# A nanobody on the strands of a PepSY-like domain

The surface this nanobody covers is made mostly of β-strands, with a short loop between two of them, and it mixes nonpolar side chains with lysines and glutamates. It belongs to the target, a beta-lactamase-inhibitor-like PepSY-like domain-containing protein from Flavobacterium.

Target sequence: MKKKNLLLAILFSLTLSVGATTYESTVLPVIEGKQEKEYRKIDVSQVPADVLKSISAKYAGYSLTEAFVSEDAEYKVALLKEGNKVTAFYKATGEFIKEA

Starting nanobody: QVQLQESGGGLVQPGGSLRLSCAASGFTFKDYWMYWVRQAPEKGLEWVSTIIADTGNTYYKDSVKGRFTVSRDNAKNTLYLQMNSLKPEDAAQYYCAKDEDDSSTRVGDLESRGQGTQVTVSS

Backbone model:
């Protein structure tokens, strides 16, 4: 679940679209693409075992409800326990990055 | 600009049924987890049910599991709670609430909710 996708389909413009942003960021390259990493939804069964182990150790009693992965293999997971939602981030190795 | 409006509450006898509705506007409804919470007199907000975004996996407080069913109609921007086998302890003001995207949320901190609808259970 993402608040925003930034298209970097420019430039050099088009090459830049790969490296930076869509036309919006071609106001110029220094601004690079975006600050927000893109995540795609995956089935929770696709979460690496090391990540699941780390989740279980840190968030006892939480259910893993949704999972997402970035292109550099960072995982965003949504966890739920008795109505309380946690959004947490992990490297593929299971290293905890942050809780949002 | 987020607006949530609950309806469908009323007075029922123990064992009866009610169906609550929550009309949503001001946000892309299908992208957000939605909650039902309730508040009885002199009590804090109590979690009842959660339905996650889009495909709608559902989760329930243990005491209502098997009796309540949460659902959503993303085309109508409407959340529902079917309540069966109602008990006196279910009497409360019921609220629907919208989750915050990409964040952690505690039930007591759910601020995007409507005015509520009253459910009263009496013999």
């Amino acid at each position: 679940m993402k608040k925003k996708n930034l298209l970097l389909a420019i430039l050099f413009s088009l090459t830049l679209s790969v490296g930076a942003t869509t036309y919006e960021s071609t106001v110029l390259p220094v601004i690079e693409g975006k600050q927000e990493k893109e995540y795609r939804k995956i089935d929770v069964s696709q979460v690496p075992a090391d990540v699941l182990k780390s989740i279980s150790a840190k968030y006892a009693g939480y259910s893993l409800t949704e999972a997402f992965v970035s292109e550099d293999a960072e995982y965003k997971v949504a966890l739920l326990k008795e109505g309380n939602k946690v959004t947490a981030f992990y490297k593929a190795t299971g290293e905890f990055i942050k809780e949002a | 600009q987020v607006q949530l409006q609950e309806s469908g509450g009323g007075l029922v006898q123990p064992g009866g049924s009610l169906r609550l509705s929550c009309a949503a506007s001001g946000f892309t409804f299908k992208d957000y987890w939605m909650y039902w919470v309730r508040q009885a007199p002199e009590k804090g907000l109590e979690w009842v049910s959660t339905i996650i975004a889009d495909t709608g996996n559902t989760y329930y407080k243990d005491s209502v599991k098997g009796r309540f069913t949460v659902s959503r109609d993303n085309a109508k921007n409407t959340l529902y709670l079917q309540m069966n086998s109602l008990k006196p302890e279910d009497a409360a003001q019921y609220y629907c609430a919208k989750d915050e995207d990409d964040s952690s949320t505690r039930v007591g901190d759910l601020e995007s909710r409507g005015q509520g609808t009253q459910v009263t259970v009496s013999s």

All structures and effects on binding here are computed predictions, not measurements. Numbering is sequential along each chain and follows no antibody scheme.

At the start, the binder's W33 in CDR1 lies against target T65, E66, A78, L80 and K85. From CDR2, T50 meets target L80, I52 meets target E66, and Y59 meets target T65 and L80. Framework W47 covers the target's loop at E82 and G83, while CDR3 runs along target G83 to T87.

## D101K and G108E

Would you keep the D101K and G108E design or drop it? Keep it; predicted binding improves greatly.

In CDR3, D101 touches target M1 and hydrogen-bonds to the backbone of target K3, whereas K101 only grazes target K85. G108 has no steady partner, and E108 brushes target N84. Elsewhere, binder Y35 settles against target G83, and binder D102 is no longer near the like charge of target E36. Relief of that repulsion may help, though neither substitution can be credited alone. Both carry forward.

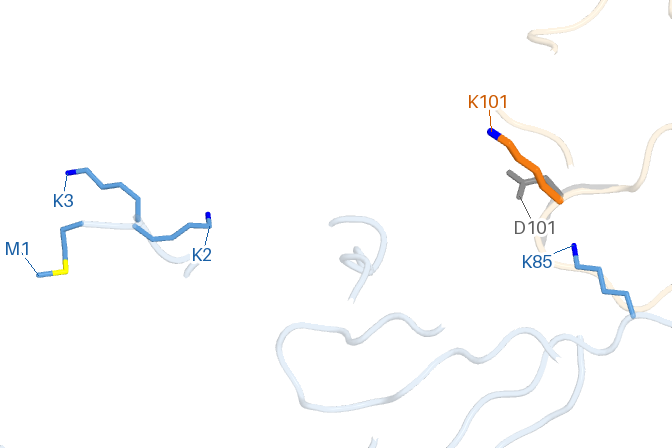
D101K with target M1, K2, K3 and K85, showing the old side chain in gray, the new one in orange and target residues in blue. In every panel, a dashed line is a polar contact in that particular model; some don't hold up in repeat predictions, and the text doesn't count them.

## D102H and T105D

In the model, do D102H and T105D tighten or loosen the complex? They loosen it greatly.

In the best design so far, CDR3's D102 forms a salt bridge with target K76, and T105 pairs its backbone with that of target K85. The variant cannot be placed reliably, so its contacts are unknown. Losing the charge that complements K76 is a plausible cost, but either substitution could be responsible.

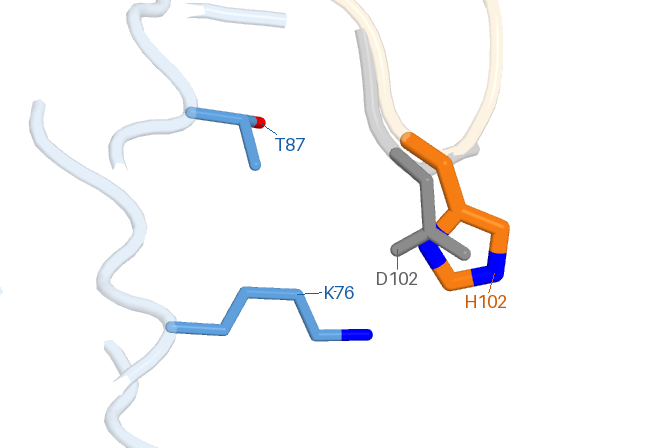
D102H overlaid on the earlier pose, with target K76 and T87.

## D99H

How does D99H affect binding? Very unfavourably; predicted binding falls sharply.

D99 in CDR3 rests against target K85 and forms a salt bridge with it. Histidine is bulkier and mostly neutral, so it probably cannot replace that attraction. No dependable bound arrangement emerges.

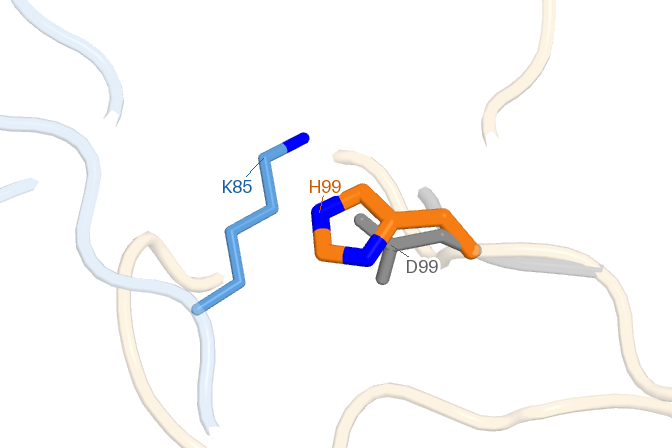
D99H overlaid on the earlier pose, with target K85.

## Y35T and D102R

Is binding better after Y35T and D102R, or not? It is predicted to be far worse.

CDR1's Y35 lies against target G83, which threonine may be too short to reach. Arginine at binder position 102 would put a positive charge where aspartate pairs with target K76. Either could explain why the binder's placement becomes uncertain.

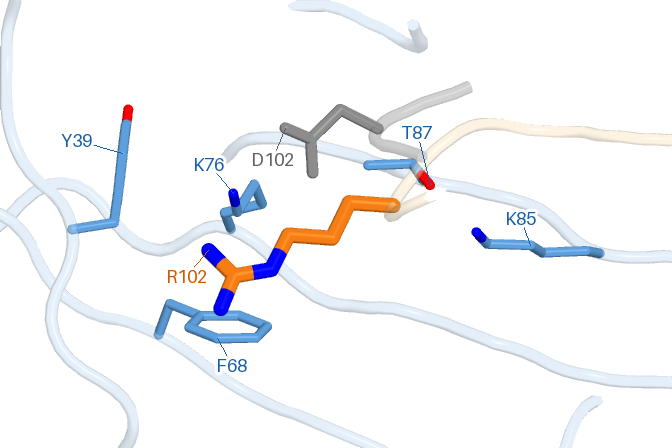
D102R overlaid on the earlier pose, with target Y39, F68, K76, K85 and T87.

## S103V and R106L

What would you predict for complex formation with S103V and R106L? It is predicted to be strongly disfavoured.

In CDR3, S103 hydrogen-bonds through its backbone to target T87, and R106 only skims target N84. These contacts do not explain so large a loss, and the variant gives no trustworthy structure to inspect.

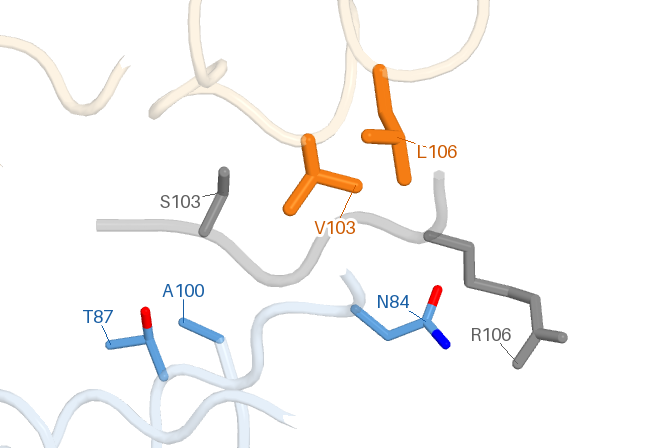
S103V and R106L overlaid on the earlier pose, with target N84, T87 and A100.

## W33Y

With W33Y, would the binder hold the target more firmly? No, far less firmly in the model.

Binder W33 spans the target's nonpolar A78 and L80, reaches T65 and K85, and hydrogen-bonds to E66. Tyrosine is also aromatic, but its ring is smaller and its hydrogen-bond donor sits elsewhere. The variant has no clear docking position, suggesting that aromatic character alone is insufficient.

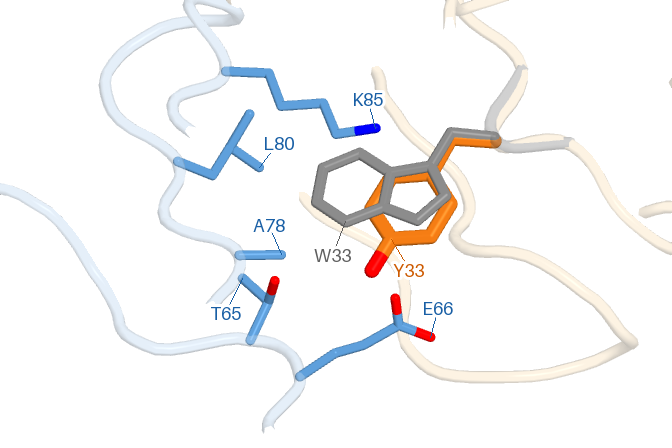
W33Y overlaid on the earlier pose, with target T65, E66, A78, L80 and K85.

## W33I and T55E

Should the W33I and T55E design be kept or dropped? Drop it; predicted binding suffers badly.

Isoleucine is hydrophobic but lacks tryptophan's broad face and its donor for target E66. T55 in CDR2 only grazes target K41. The model cannot settle on a complex, and losing the binder's tryptophan is the likelier cause, although this pair does not isolate it.

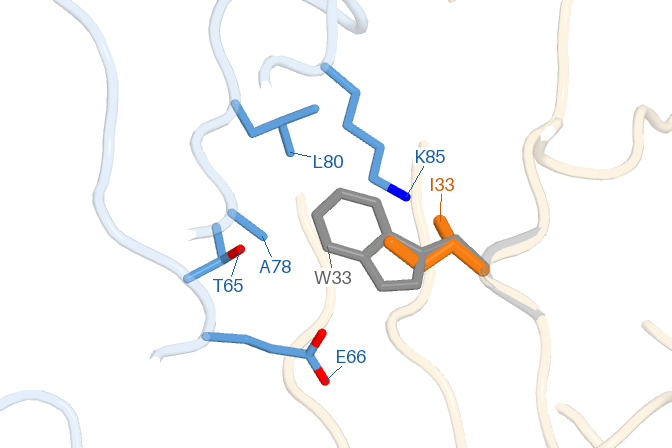
W33I overlaid on the earlier pose, with target T65, E66, A78, L80 and K85.

## D99G

Does D99G tighten or loosen the modelled complex? It loosens it severely.

Glycine removes the side chain that pairs with target K85, and no reliable placement remains. Crowding cannot explain this result, so lost charge is the simplest reading of both D99G and D99H. Extra loop flexibility may add to the cost.

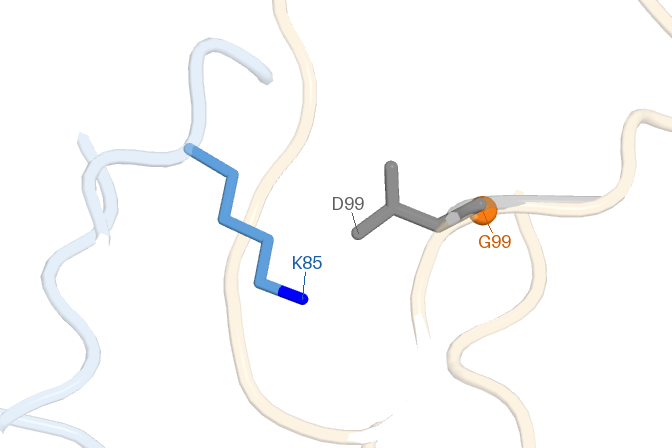
D99G overlaid on the earlier pose, with target K85.

## Y35S and D99Q

What effect do Y35S and D99Q have on binding? The predicted effect is strongly unfavourable.

Serine removes the ring that meets target G83. Glutamine could hydrogen-bond to target K85 but cannot form aspartate's salt bridge. The poorly defined complex fits a need for charge at binder position 99, though Y35S may contribute.

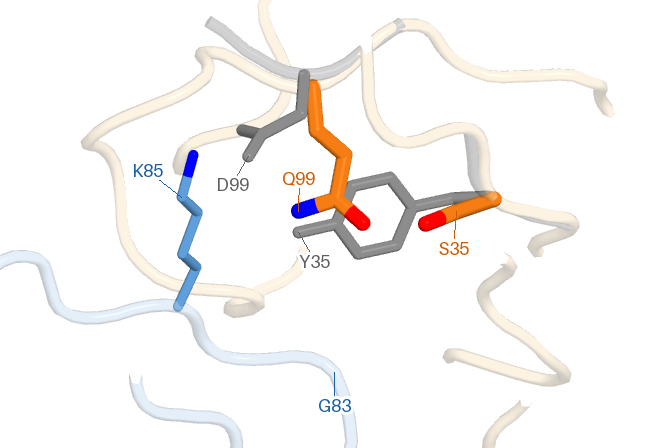
Y35S and D99Q overlaid on the earlier pose, with target G83 and K85.

## S104A and V107E

Is binding better after S104A and V107E? No, it is computed to be much worse.

CDR3's S104 hydrogen-bonds to the backbones of target T87 and A100, using a hydroxyl that alanine lacks. Binder V107 sits against target G83, where a charged glutamate may be costly to bury. With no credible structure for the variant, both remain possible causes.

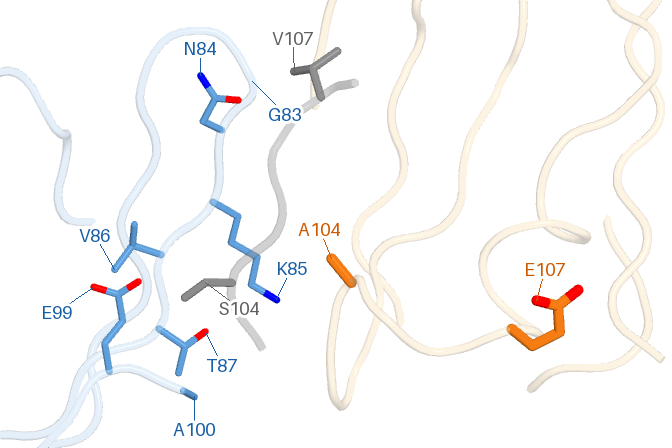
S104A and V107E overlaid on the earlier pose, with target G83 to T87, E99 and A100.

## D99Y and T105W

How should complex formation respond to D99Y and T105W? It is predicted to be heavily disfavoured.

Both original residues engage target K85, D99 by charge and T105 through the backbone. Large aromatic replacements remove the salt bridge and may crowd the target strand, but the binder's position is too uncertain to confirm a clash.

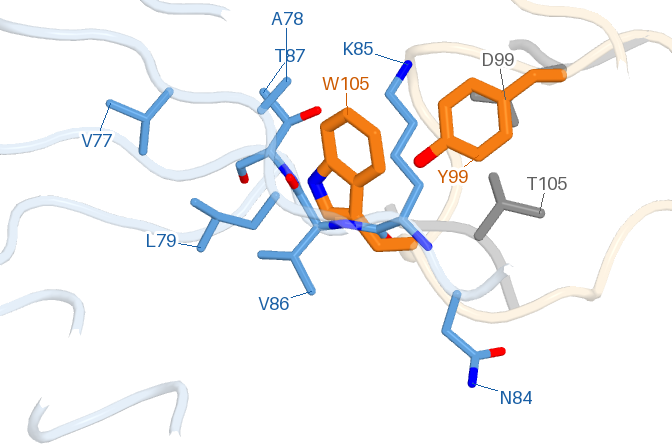
T105W and D99Y overlaid on the earlier pose, with target V77 to L79 and N84 to T87.

## T55N and S103Y

Would T55N and S103Y give the binder a firmer hold? Yes, the predicted hold is firmer.

Binder Y103 keeps the backbone hydrogen bond to target T87 and adds packing against target A100. N55 gives up threonine's faint contact with target K41 and finds no steady partner. The added packing is a plausible source of the gain, though the substitutions are not separated. Both join the best design so far.

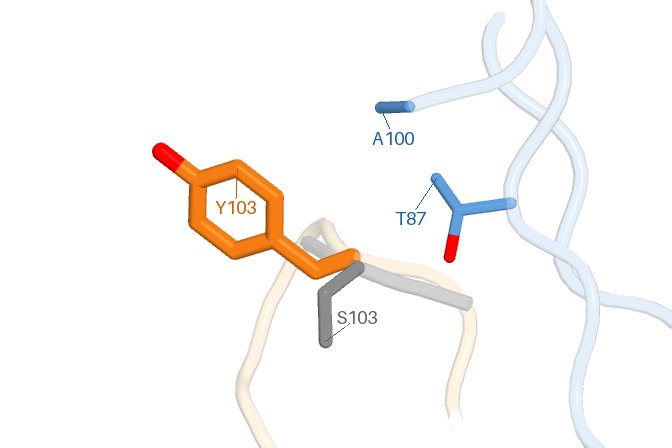
S103Y with target T87 and A100.

## Y35L and T105I

Would you keep or drop Y35L with T105I? Drop the pair; modelled binding is far weaker.

Leucine may not reproduce tyrosine's fit against target G83. Isoleucine replaces threonine's hydroxyl with nonpolar bulk where the binder's backbone pairs with target K85. The model finds no convincing arrangement, and either change could be at fault.

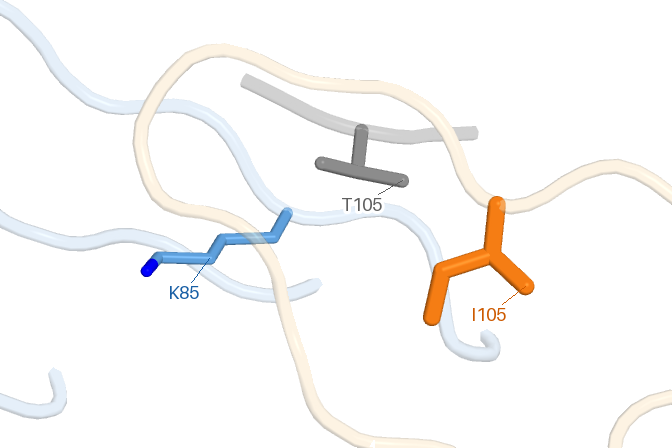
T105I overlaid on the earlier pose, with target K85.

## N55T and K101E

Do N55T and K101E tighten or loosen the computed complex? They loosen it.

Binder T55 regains its light touch on target K41. Binder E101 brushes target K85, as K101 does, and also target K4. Such slight contacts do not explain the loss, since glutamate near lysines would ordinarily look attractive. The result agrees with the earlier gain on replacing D101, but both comparisons include a second substitution.

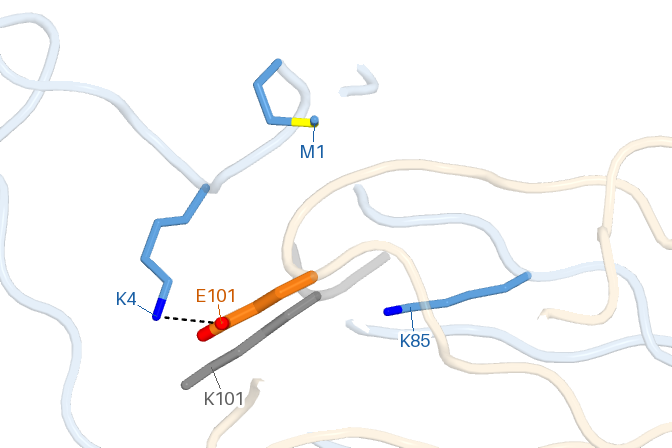
K101E with target M1, K4 and K85.

## Y103R and R106S

How would you characterise Y103R with R106S? Very unfavourable; expected binding drops steeply.

The binder shifts on the target. Binder R103 has no lasting contact to replace tyrosine's with target T87 and A100, and position 106 moves from skimming target N84 to skimming target T26, V27 and L28. Binder S104 also leaves target V86. One or both original residues probably help keep CDR3 aligned.

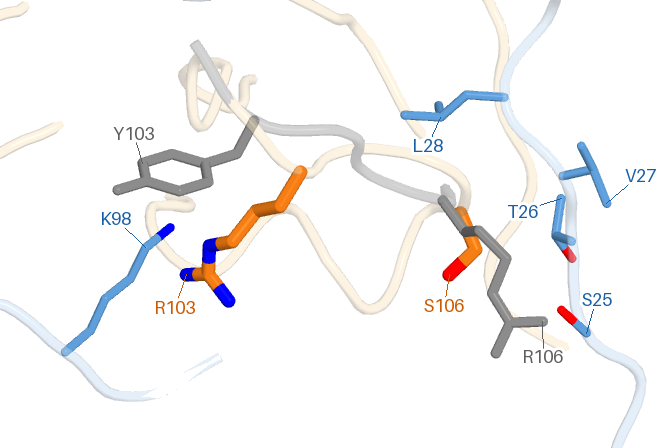
Y103R and R106S with the old binder overlaid on the new pose, beside target S25 to L28 and K98.

## T105G

Would the binder grip more firmly with T105G? Yes, more firmly according to the prediction.

G105 keeps the backbone pairing with target K85 while its neighbours adjust. Binder D102 now lies against target T87, Y103 moves from target A100 to K85, and V107 gains a backbone hydrogen bond with target G83. Binder S104 loses its packing on target V86 and its backbone pairing with target A100. Glycine's small size and flexibility probably let the loop seat better. T105G carries forward.

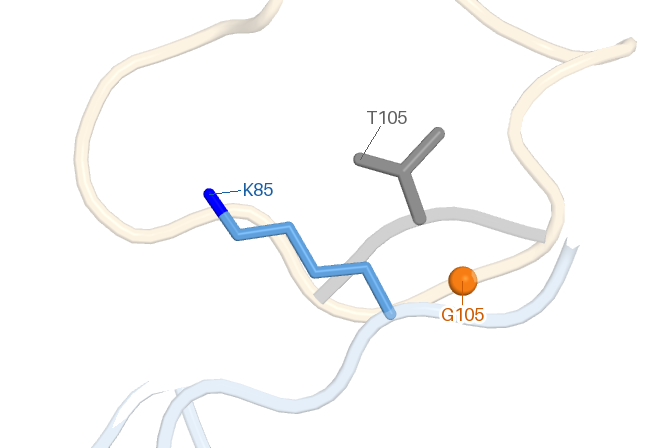
T105G with target K85.

## W33H

Is binding better after W33H, or not? It is far worse in the model.

Histidine has a ring nitrogen that could donate to target E66, but offers much less surface for target A78 and L80. As with tyrosine and isoleucine, no well-defined complex results, suggesting that this patch needs tryptophan's full double ring.

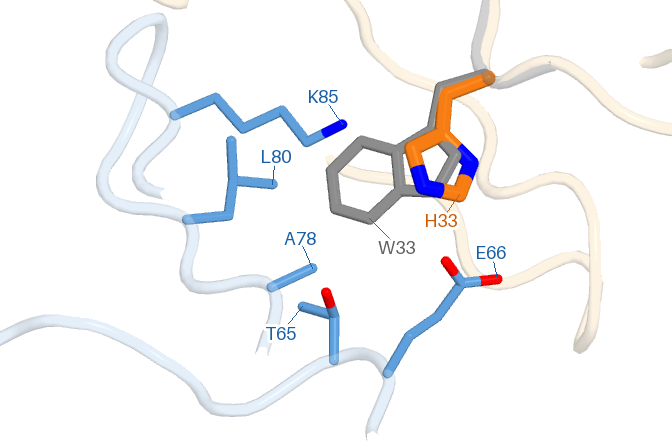
W33H overlaid on the earlier pose, with target T65, E66, A78, L80 and K85.

## Y103Q

What outcome would you predict for Y103Q? Complex formation is predicted to be strongly disfavoured.

Binder Y103 rests against target K85 and hydrogen-bonds through its backbone to target T87. Glutamine could keep the backbone bonding in principle, yet the binder is no longer placed with confidence. The ring may steady the loop now that it contains G105, although serine was tolerated in earlier designs.

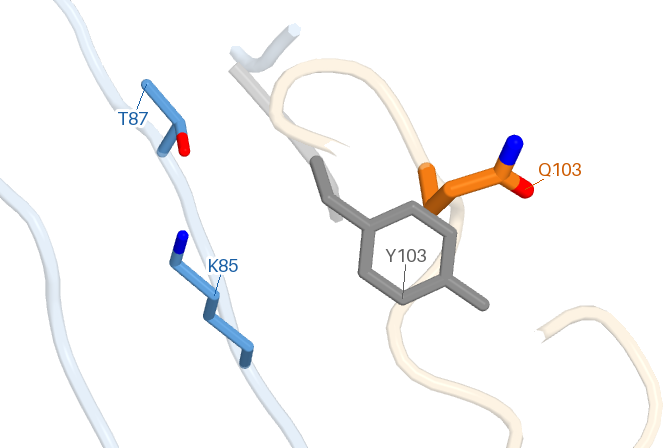
Y103Q overlaid on the earlier pose, with target K85 and T87.

## What this target wants from a binder

The best design overall carries T55N, D101K, S103Y, T105G and G108E, and is predicted to bind far better than the start.

Final sequence: QVQLQESGGGLVQPGGSLRLSCAASGFTFKDYWMYWVRQAPEKGLEWVSTIIADNGNTYYKDSVKGRFTVSRDNAKNTLYLQMNSLKPEDAAQYYCAKDEKDYSGRVEDLESRGQGTQVTVSS

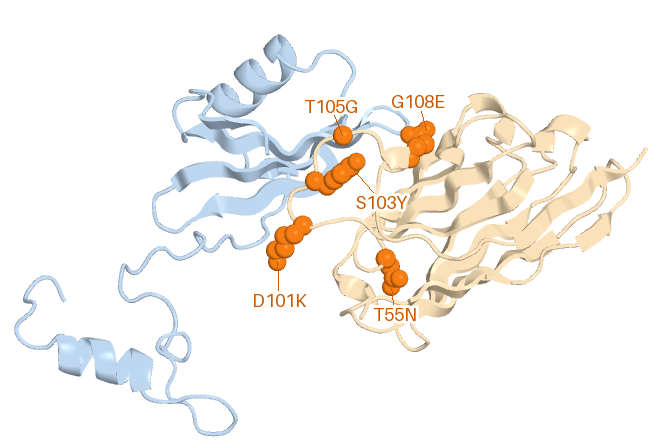
The whole final complex, with the target in pale blue, the binder in pale orange and side chains that differ from the start as orange spheres.

The predictions favour tryptophan at binder position 33, covering the patch around target A78 and L80 and hydrogen-bonding to target E66. They also favour aspartate at 99, opposite target K85. Single substitutions support both preferences. Binder W47, T50, I52 and Y59 supply further packing but are never varied.

Along the target strand from K85 to T87, the predictions favour a CDR3 that pairs backbone to backbone, with glycine over threonine at 105 and tyrosine over glutamine at 103. Paired substitutions give weaker support for keeping the binder's acidic D102 near target K76, the hydroxyl of S104, and the packing of Y35 and V107 against target G83. Binder N55, K101 and E108 make little contact, and their individual value is unresolved.

The changes to avoid, by these predictions, are smaller side chains at 33, loss of the negative charge at 99 and, less certainly, loss of the charge at 102 or added bulk at 105.